# A minibinder on the sheet edge of fructose-2,6-bisphosphatase

The surface covered by this binder lies along the edge of a β-sheet in fructose-2,6-bisphosphatase from an Actinomycetes bacterium, where exposed backbone is flanked by hydrophobic side chains from nearby helices and loops. The 69-residue starting design laid its first strand along that edge and rested its first helix beside it. All structures and outcomes here were computed, and no affinity was measured.

Target sequence: MPQLYLLRHAESEANAKGVLAGRDNSVNLTTKGRRDSHRLNSLLAKIEFTSIYSSPITRCLQTIKPYLENHSKIDLQITDSLIEMDYGSWSGKKLSDLSKKKEWMLIQSQPSDFTFPNGESFQEMRRRVKKFLNSLIDVEGPILLVSHGDVIKMALSITLDLPLNKFQNFMISPASLSSVNYSESSKSIISTNQRVVEKGFISRASRFILGGESA

Starting binder: MSLPDRIIELLYDAAWKKGYVKINIDNLWDEKKGKTKIVVVLMDEKGKIFIAQGDMNEKDARKLLKKLE

The predicted pose of the binder on its target:
């Protein structure tokens, strides 16, 4: 049984506009994002989580709101360990403009060598995520972690002990649930990118998007 | 919901060894039927896309894994 569940927040206004929101706490879920959060709760409501850790960012809390409304006694802990990447001076920019920069290809293939101006490096983000996951080793689950696309990709790469430069190869959709075991003796991915979908939808391949894939 | 036999890890490993650079392994929950469908979308460095899908059982996932190998 999975010890850890990893939830990427649902579609935000920034996702819909192709904007790199970063840590912008004023960005809300779209109408579609709220609808997807309710659909996802059909899966979450069947899981008796022992605790929830969430990024402090508004869109993460909005995503789990349907679950919390029916689980008022749940141990919810807000942690900066799950906060979005600090994209520094790139925050608030359009992805269409950022994708034209030379550094865009570096972020895709060699993220280990990149630091956002006035922000975080991917190595710094990896260290805080790994430290957090290590603090949960042998803690009895199921535990829900609510976070952002790049943070979840990094958590998956850490679970498999992949080189940092491979973390961008994962695709994690908005309002998706992934699951892992993260114990002293065993670290494994159980499932990735689980979504509750309307009949007949197939995930489209998307171009790689900094900050995660749109729905 | 999930595959207990690490098939997801094997799918990621096979895709990476084959040279794919974007790897999406969706577990799509059909809430009416209480079943999961696996959808795999892979992209190579030239932007060429491979798509496969199957039910959430080991046999179908193993067939998909063989196609990647």
């Amino acid at each position: 049984m999975p010890q850890l569940y990893l939830l990427r927040h649902a579609e935000s206004e920034a996702n819909a506009k192709g904007v790199l929101a970063g840590r912008d706490n004023s960005v809300n879920l779209t109408t579609k994002g709220r609808r997807d959060s309710h659909r996802l709760n059909s899966l979450l409501a069947k899981i008796e989580f022992t605790s929830i850790y969430s990024s402090p960012i508004t869109r993460c809390l909005q995503t789990i709101k349907p679950y919390l409304e029916n689980h008022s006694k749940i141990d919810l802990q807000i942690t900066d360990s799950l906060i979005e990447m600090d994209y520094g001076s790139w925050s608030g920019k359009k992805l269409s403009d950022l994708s034209k920069k030379k550094e865009w290809m570096l972020i895709q293939s060699q993220p280990s060598d990149f630091t956002f101006p006035n922000g975080e490096s991917f190595q710094e983000m990896r260290r805080r995520v790994k430290k957090f996951l290590n603090s949960l080793i042998d803690v009895e689950g199921p535990i829900l972690l609510v976070s952002h696309g790049d943070v979840i990709k990094m958590a998956l790469s850490i679970t498999l002990d992949l080189p940092l430069n491979k973390f961008q190869n994962f695709m994690i959709s908005p309002a998706s649930l992934s699951s892992v075991n993260y114990s002293e003796s065993s670290k494994s991915i159980i499932s990735t990118n689980q979504r509750v979908v309307e009949k007949g939808f197939i995930s489209r391949a998307s171009r790689f998007i900094l900050g995660g894939e749109s729905a | 919901m999930s595959l207990p036999d690490r098939i997801i890890e094997l799918l990621y490993d096979a895709a990476w060894k084959k040279g794919y650079v974007k790897i999406n392994i969706d577990n799509l929950w059909d809430e009416k039927k209480g079943k999961t469908k696996i959808v795999v979308v892979l992209m190579d460095e030239k932007g060429k896309i491979f798509i496969a899908q199957g039910d959430m059982n080991e046999k179908d996932a193993r067939k998909l894994l063989k196609k990647l190998e």

## The first helix at L160 and S188

Trial 1, E9→M/T36→N, was predicted to bind worse than the start. Binder E9 had rested against target L160 and S188, while T36, on the binder's second strand, only grazed target Q194. The variant could not be placed reliably, so its contacts were unknown and neither edit could be blamed alone.

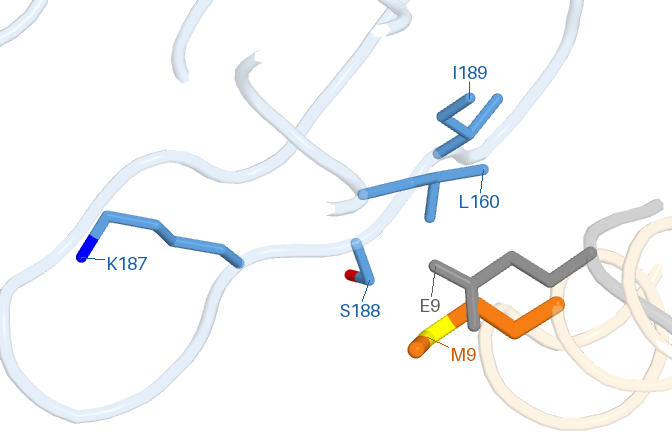
E9→M near target L160, K187, S188 and I189, with the old side chain in gray, the new one in orange and target residues in blue. In every panel, a dashed line is a polar contact in that particular model; only those that persist from model to model count as bonds in the text.

In trial 2, E9→Y, the modelled interface deteriorated sharply. No dependable pose emerged, but a bulky ring may fit poorly where the flexible glutamate had lain against target L160 and S188. The start remained the current lead.

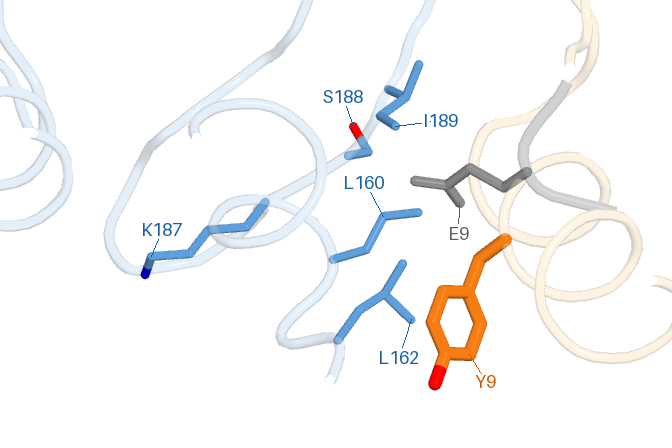
E9→Y beside target L160, L162, K187, S188 and I189.

## Around the target's F170–S173 loop

Trial 3, N24→H, was strongly favored by the calculation and became the current lead. On the binder's first strand, asparagine had touched target M171 and hydrogen-bonded to N193; histidine kept the M171 contact and bonded to S173 instead. Further hydrogen bonds appeared from binder W16 and the V21 backbone to target N169, and from the binder's I25 backbone to target N193. The gain may therefore have reflected the seating of the whole region more than the imidazole itself.

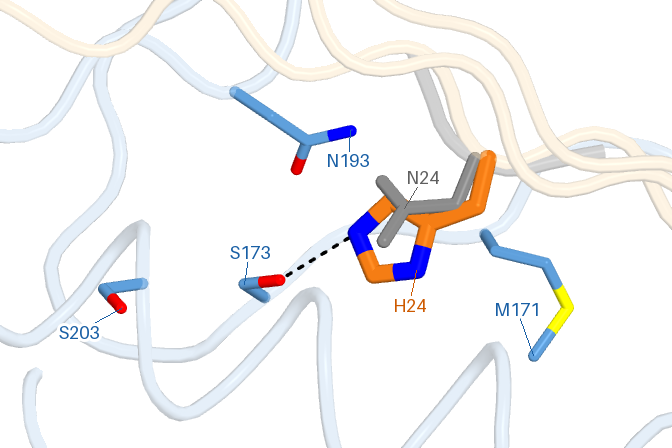
N24→H among target M171, S173, N193 and S203.

With W16→F in trial 4, the modelled interface improved, and the edit was carried forward. On the first helix, the smaller ring kept target L162, N169 and F170 but gave up L160 and the hydrogen bond to N169. Binder Y12 now reached target I189, binder N27 met target S191, and Y20 replaced V21 as the binder's backbone partner for N169, although hydrogen bonds to target Q168 and N193 were lost. Phenylalanine perhaps let the helix settle more comfortably on this largely hydrophobic patch.

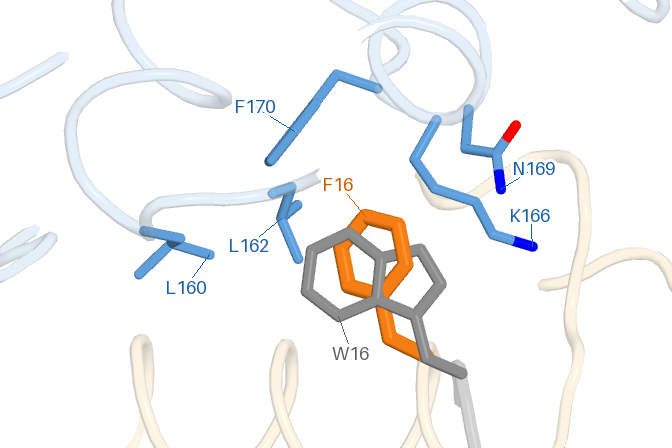
W16→F facing target L160, L162, K166, N169 and F170.

Trial 5 combined E9→D/I23→L and was predicted to bind far worse, with no trustworthy placement. In the current lead, binder E9 hydrogen-bonded to the backbone of target I189, and binder I23 paired its backbone with target N169 and M171. Aspartate may be too short for the former role, and leucine favors a strand less than isoleucine does, but the trial could not separate these explanations.

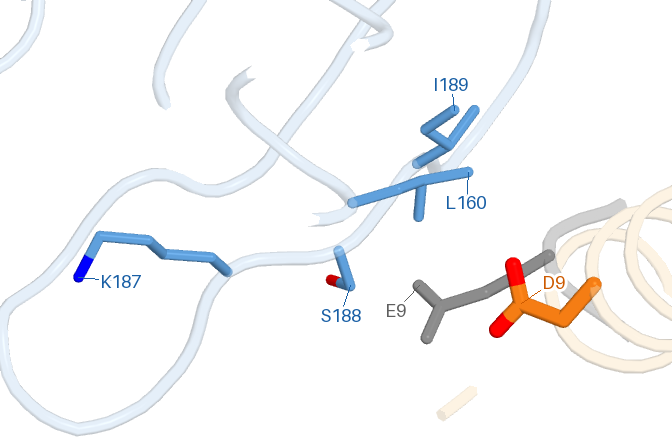
E9→D, with the variant laid onto the earlier design's pose, near target L160, K187, S188 and I189.

The calculation favored trial 6, H24→N/M56→K, which became the current lead. The restored asparagine kept target M171 but lost histidine's bond to S173 and the contacts it had by then made with F208 and I209. In a binder loop, M56 had lacked a steady partner, whereas lysine brushed target I190 and S191. Binder K22 regained its hydrogen bond to target Q168, and binder N27 gained bonds to target S191 and N193. Neither edit could take the credit alone, but histidine was evidently dispensable in this setting.

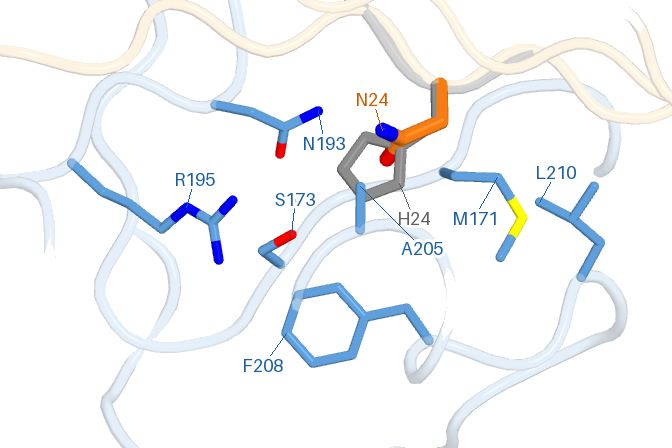
H24→N surrounded by target M171, S173, N193, R195, A205, F208 and L210.

## The end of the first strand and the rim

Trial 7, W29→Y, left predicted binding about the same and was not retained. Like tryptophan, tyrosine lay against target L43 and V196 while its backbone paired with R195 and V197. Either aromatic ring seemed sufficient at this end of the strand.

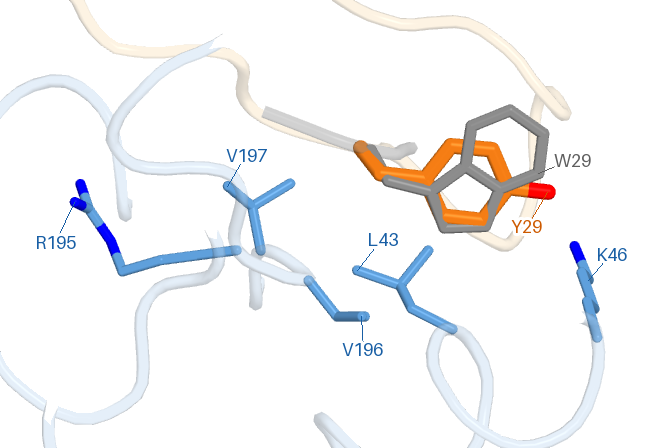
W29→Y beside target L43, K46, R195, V196 and V197.

The calculation was indifferent to D13→L in trial 8, so the current lead stood. Neither side chain at this first-helix position engaged the target steadily. Contacts gained elsewhere, from binder E9 to target I189 and binder M43 to target F208, brought no clear benefit.

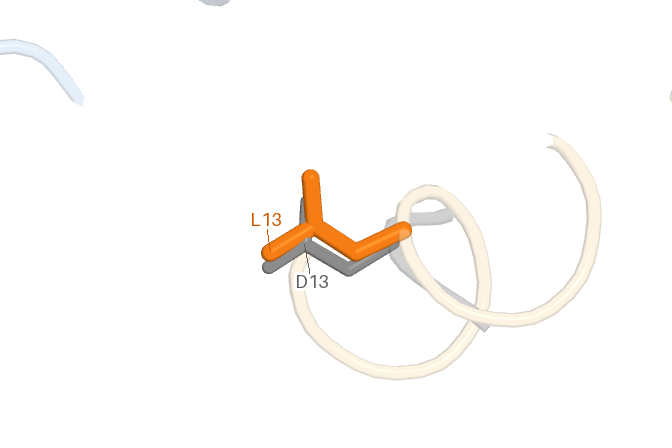
D13→L, with no target residue close enough to be drawn.

Trial 9, Q53→E, was neither favored nor disfavored. Glutamine, on the binder's third strand, had no persistent target contact, and glutamate only skimmed target I202, which offers a charge nothing to pair with. The edit was dropped.

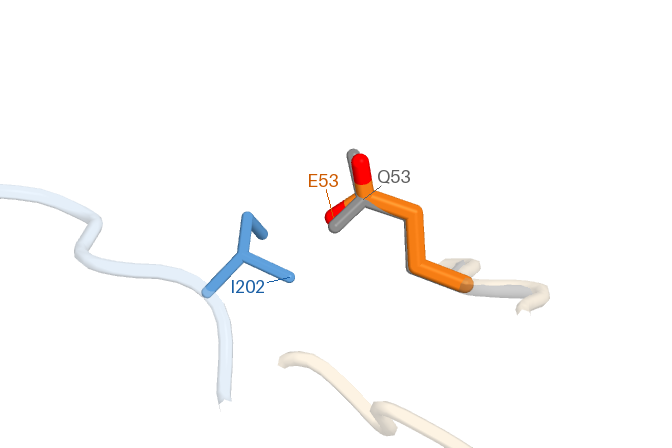
Q53→E near target I202.

With Q53→T in trial 10, the modelled interface held level. Unlike glutamine, threonine settled against target F201, but this peripheral contact apparently added too little to displace the current lead.

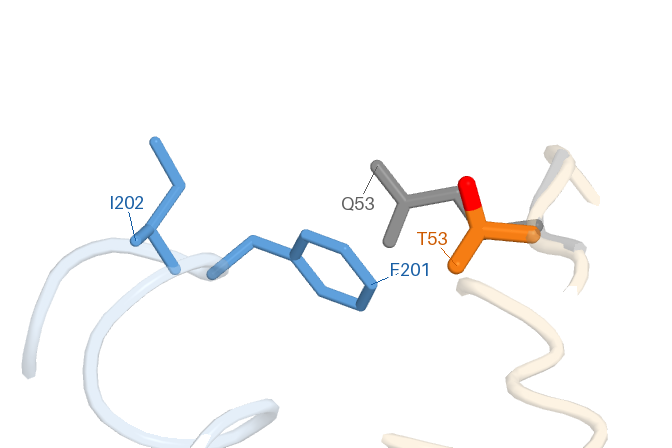
Q53→T near target F201 and I202.

Trial 11, D13→L/L68→V, was predicted to bind about as well as the current lead and was not kept. Binder L13 now grazed target L160, while position 68, on the second helix, had no steady target contact before or after. Binder E9 gained packing with target I189, but binder I23 and E31 lost theirs with target N169 and V196, respectively; these small changes may have offset one another.

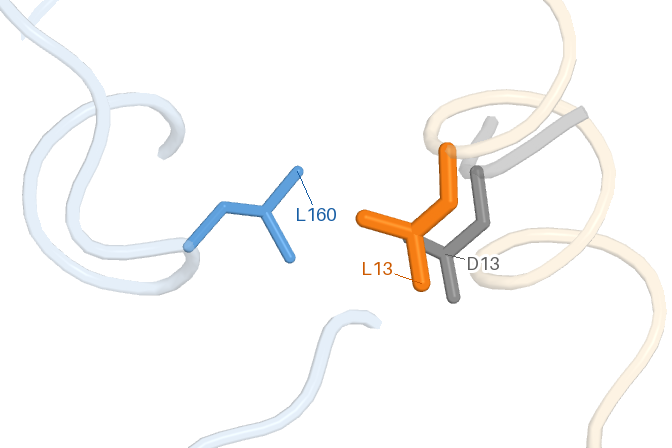
D13→L near target L160.

## The paired strand and its aromatic flanks

Trial 12, N24→D/L28→I, was strongly disfavored. Aspartate kept target M171 and added hydrogen bonds to N193 and S203. Further along the strand, leucine had lain against target R195 and F201, whereas isoleucine made only glancing contact with N193, R195 and V197. Binder N27 lost hydrogen bonds to target S191 and N193, and binder W29 lost its packing against target V196. Burying a charge or branching the side chain closer to the backbone might have unsettled the strand, though neither edit was isolated.

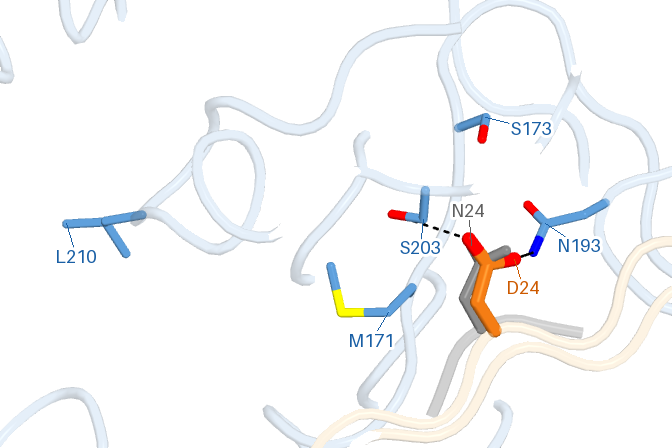
N24→D among target M171, S173, N193, S203 and L210.

The modelled interface deteriorated greatly in trial 13, Y12→K/W29→R. On the first helix, binder Y12 had covered target F170, I189 and T192 and hydrogen-bonded to T192, while binder W29 had covered target L43 and V196. The variant had no reliable pose. Flexible, charged side chains probably suit these hydrophobic patches poorly, but either edit could have driven the loss.

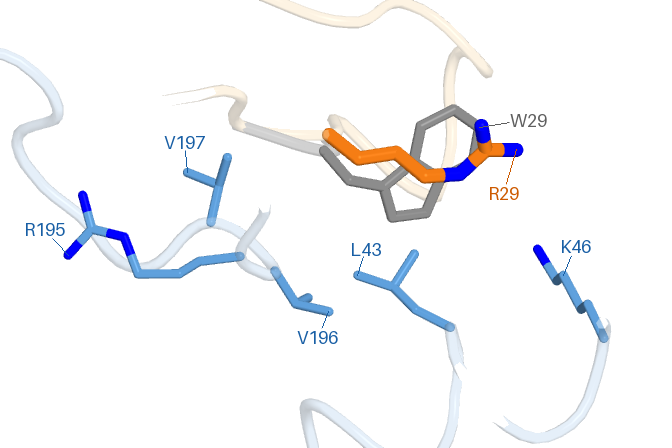
W29→R, with the variant laid onto the earlier design's pose, near target L43, K46, R195, V196 and V197.

Trial 14, I25→H, was predicted to bind much worse and could not be positioned with confidence. Binder I25 had bonded to target T192 and N193 through its backbone, which histidine could in principle also do. The β-branched, hydrophobic side chain may instead have mattered for holding the strand in shape.

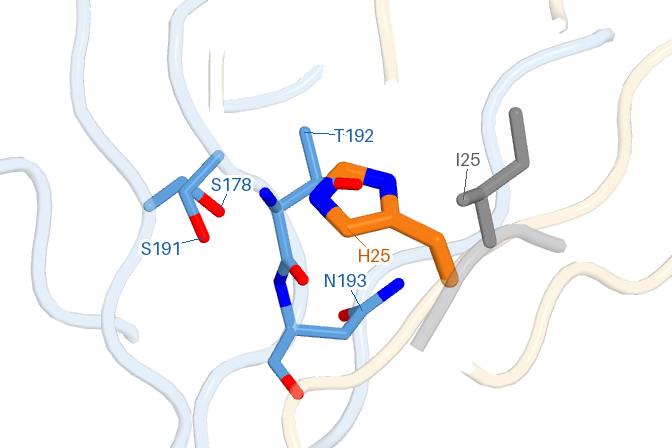
I25→H, with the variant laid onto the earlier design's pose, near target S178, S191, T192 and N193.

## The binder's N-terminus

The calculation heavily disfavored M1→Y in trial 15. Methionine had lightly touched target I190, and tyrosine found no steady partner. The binder shifted, losing hydrogen bonds from its E9, Y20 and K22 to target I189, N169 and Q168, respectively. The slight original contact did not explain why the pose moved.

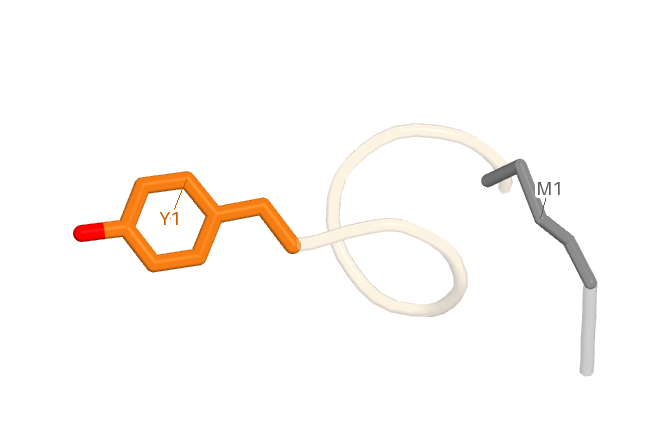
M1→Y, with the old binder laid onto the new pose and no target residue close enough to be drawn.

## What this surface wants

The best design overall came from trial 6. It differed from the start by W16→F/M56→K and was predicted to bind far better, with a confidently modelled interface.

Final binder: MSLPDRIIELLYDAAFKKGYVKINIDNLWDEKKGKTKIVVVLMDEKGKIFIAQGDKNEKDARKLLKKLE

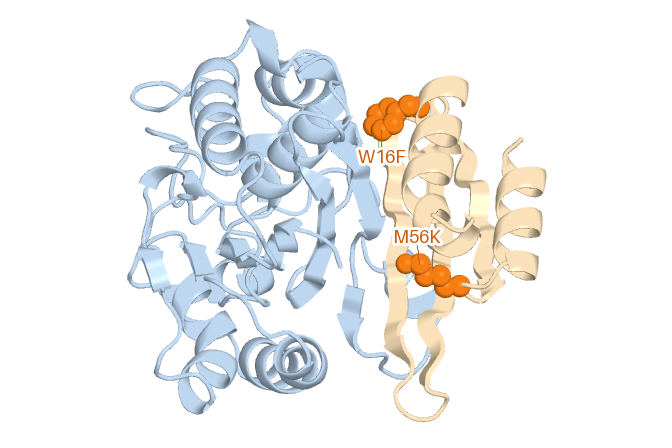
The whole final complex, with the target in pale blue, the binder in pale orange and side chains that differ from the start as orange spheres.

The predictions favor a binder strand whose backbone, at I23, I25, N27 and W29, bonds to target N169, M171 and the T192–V197 edge, with binder D26 forming a salt bridge to target R195. Along that strand they favor isoleucine at 25 and accept tryptophan or tyrosine at 29. Position 24 takes asparagine or histidine depending on context, and keeping I23 and L28 is prudent, although that evidence came from paired edits.

On the binder's helix, the predictions favor glutamate at 9 and phenylalanine over tryptophan at 16, with Y12 covering target F170 and T192. Lysine at loop position 56 belongs to the best combination but was never tested alone, and edits at 13, 53 and 68 offered little. The calculations argue against tyrosine at 1 or 9, histidine at 25, replacing the aromatics at 12 and 29 together with charged residues, and gaining side-chain hydrogen bonds at the expense of strand pairing.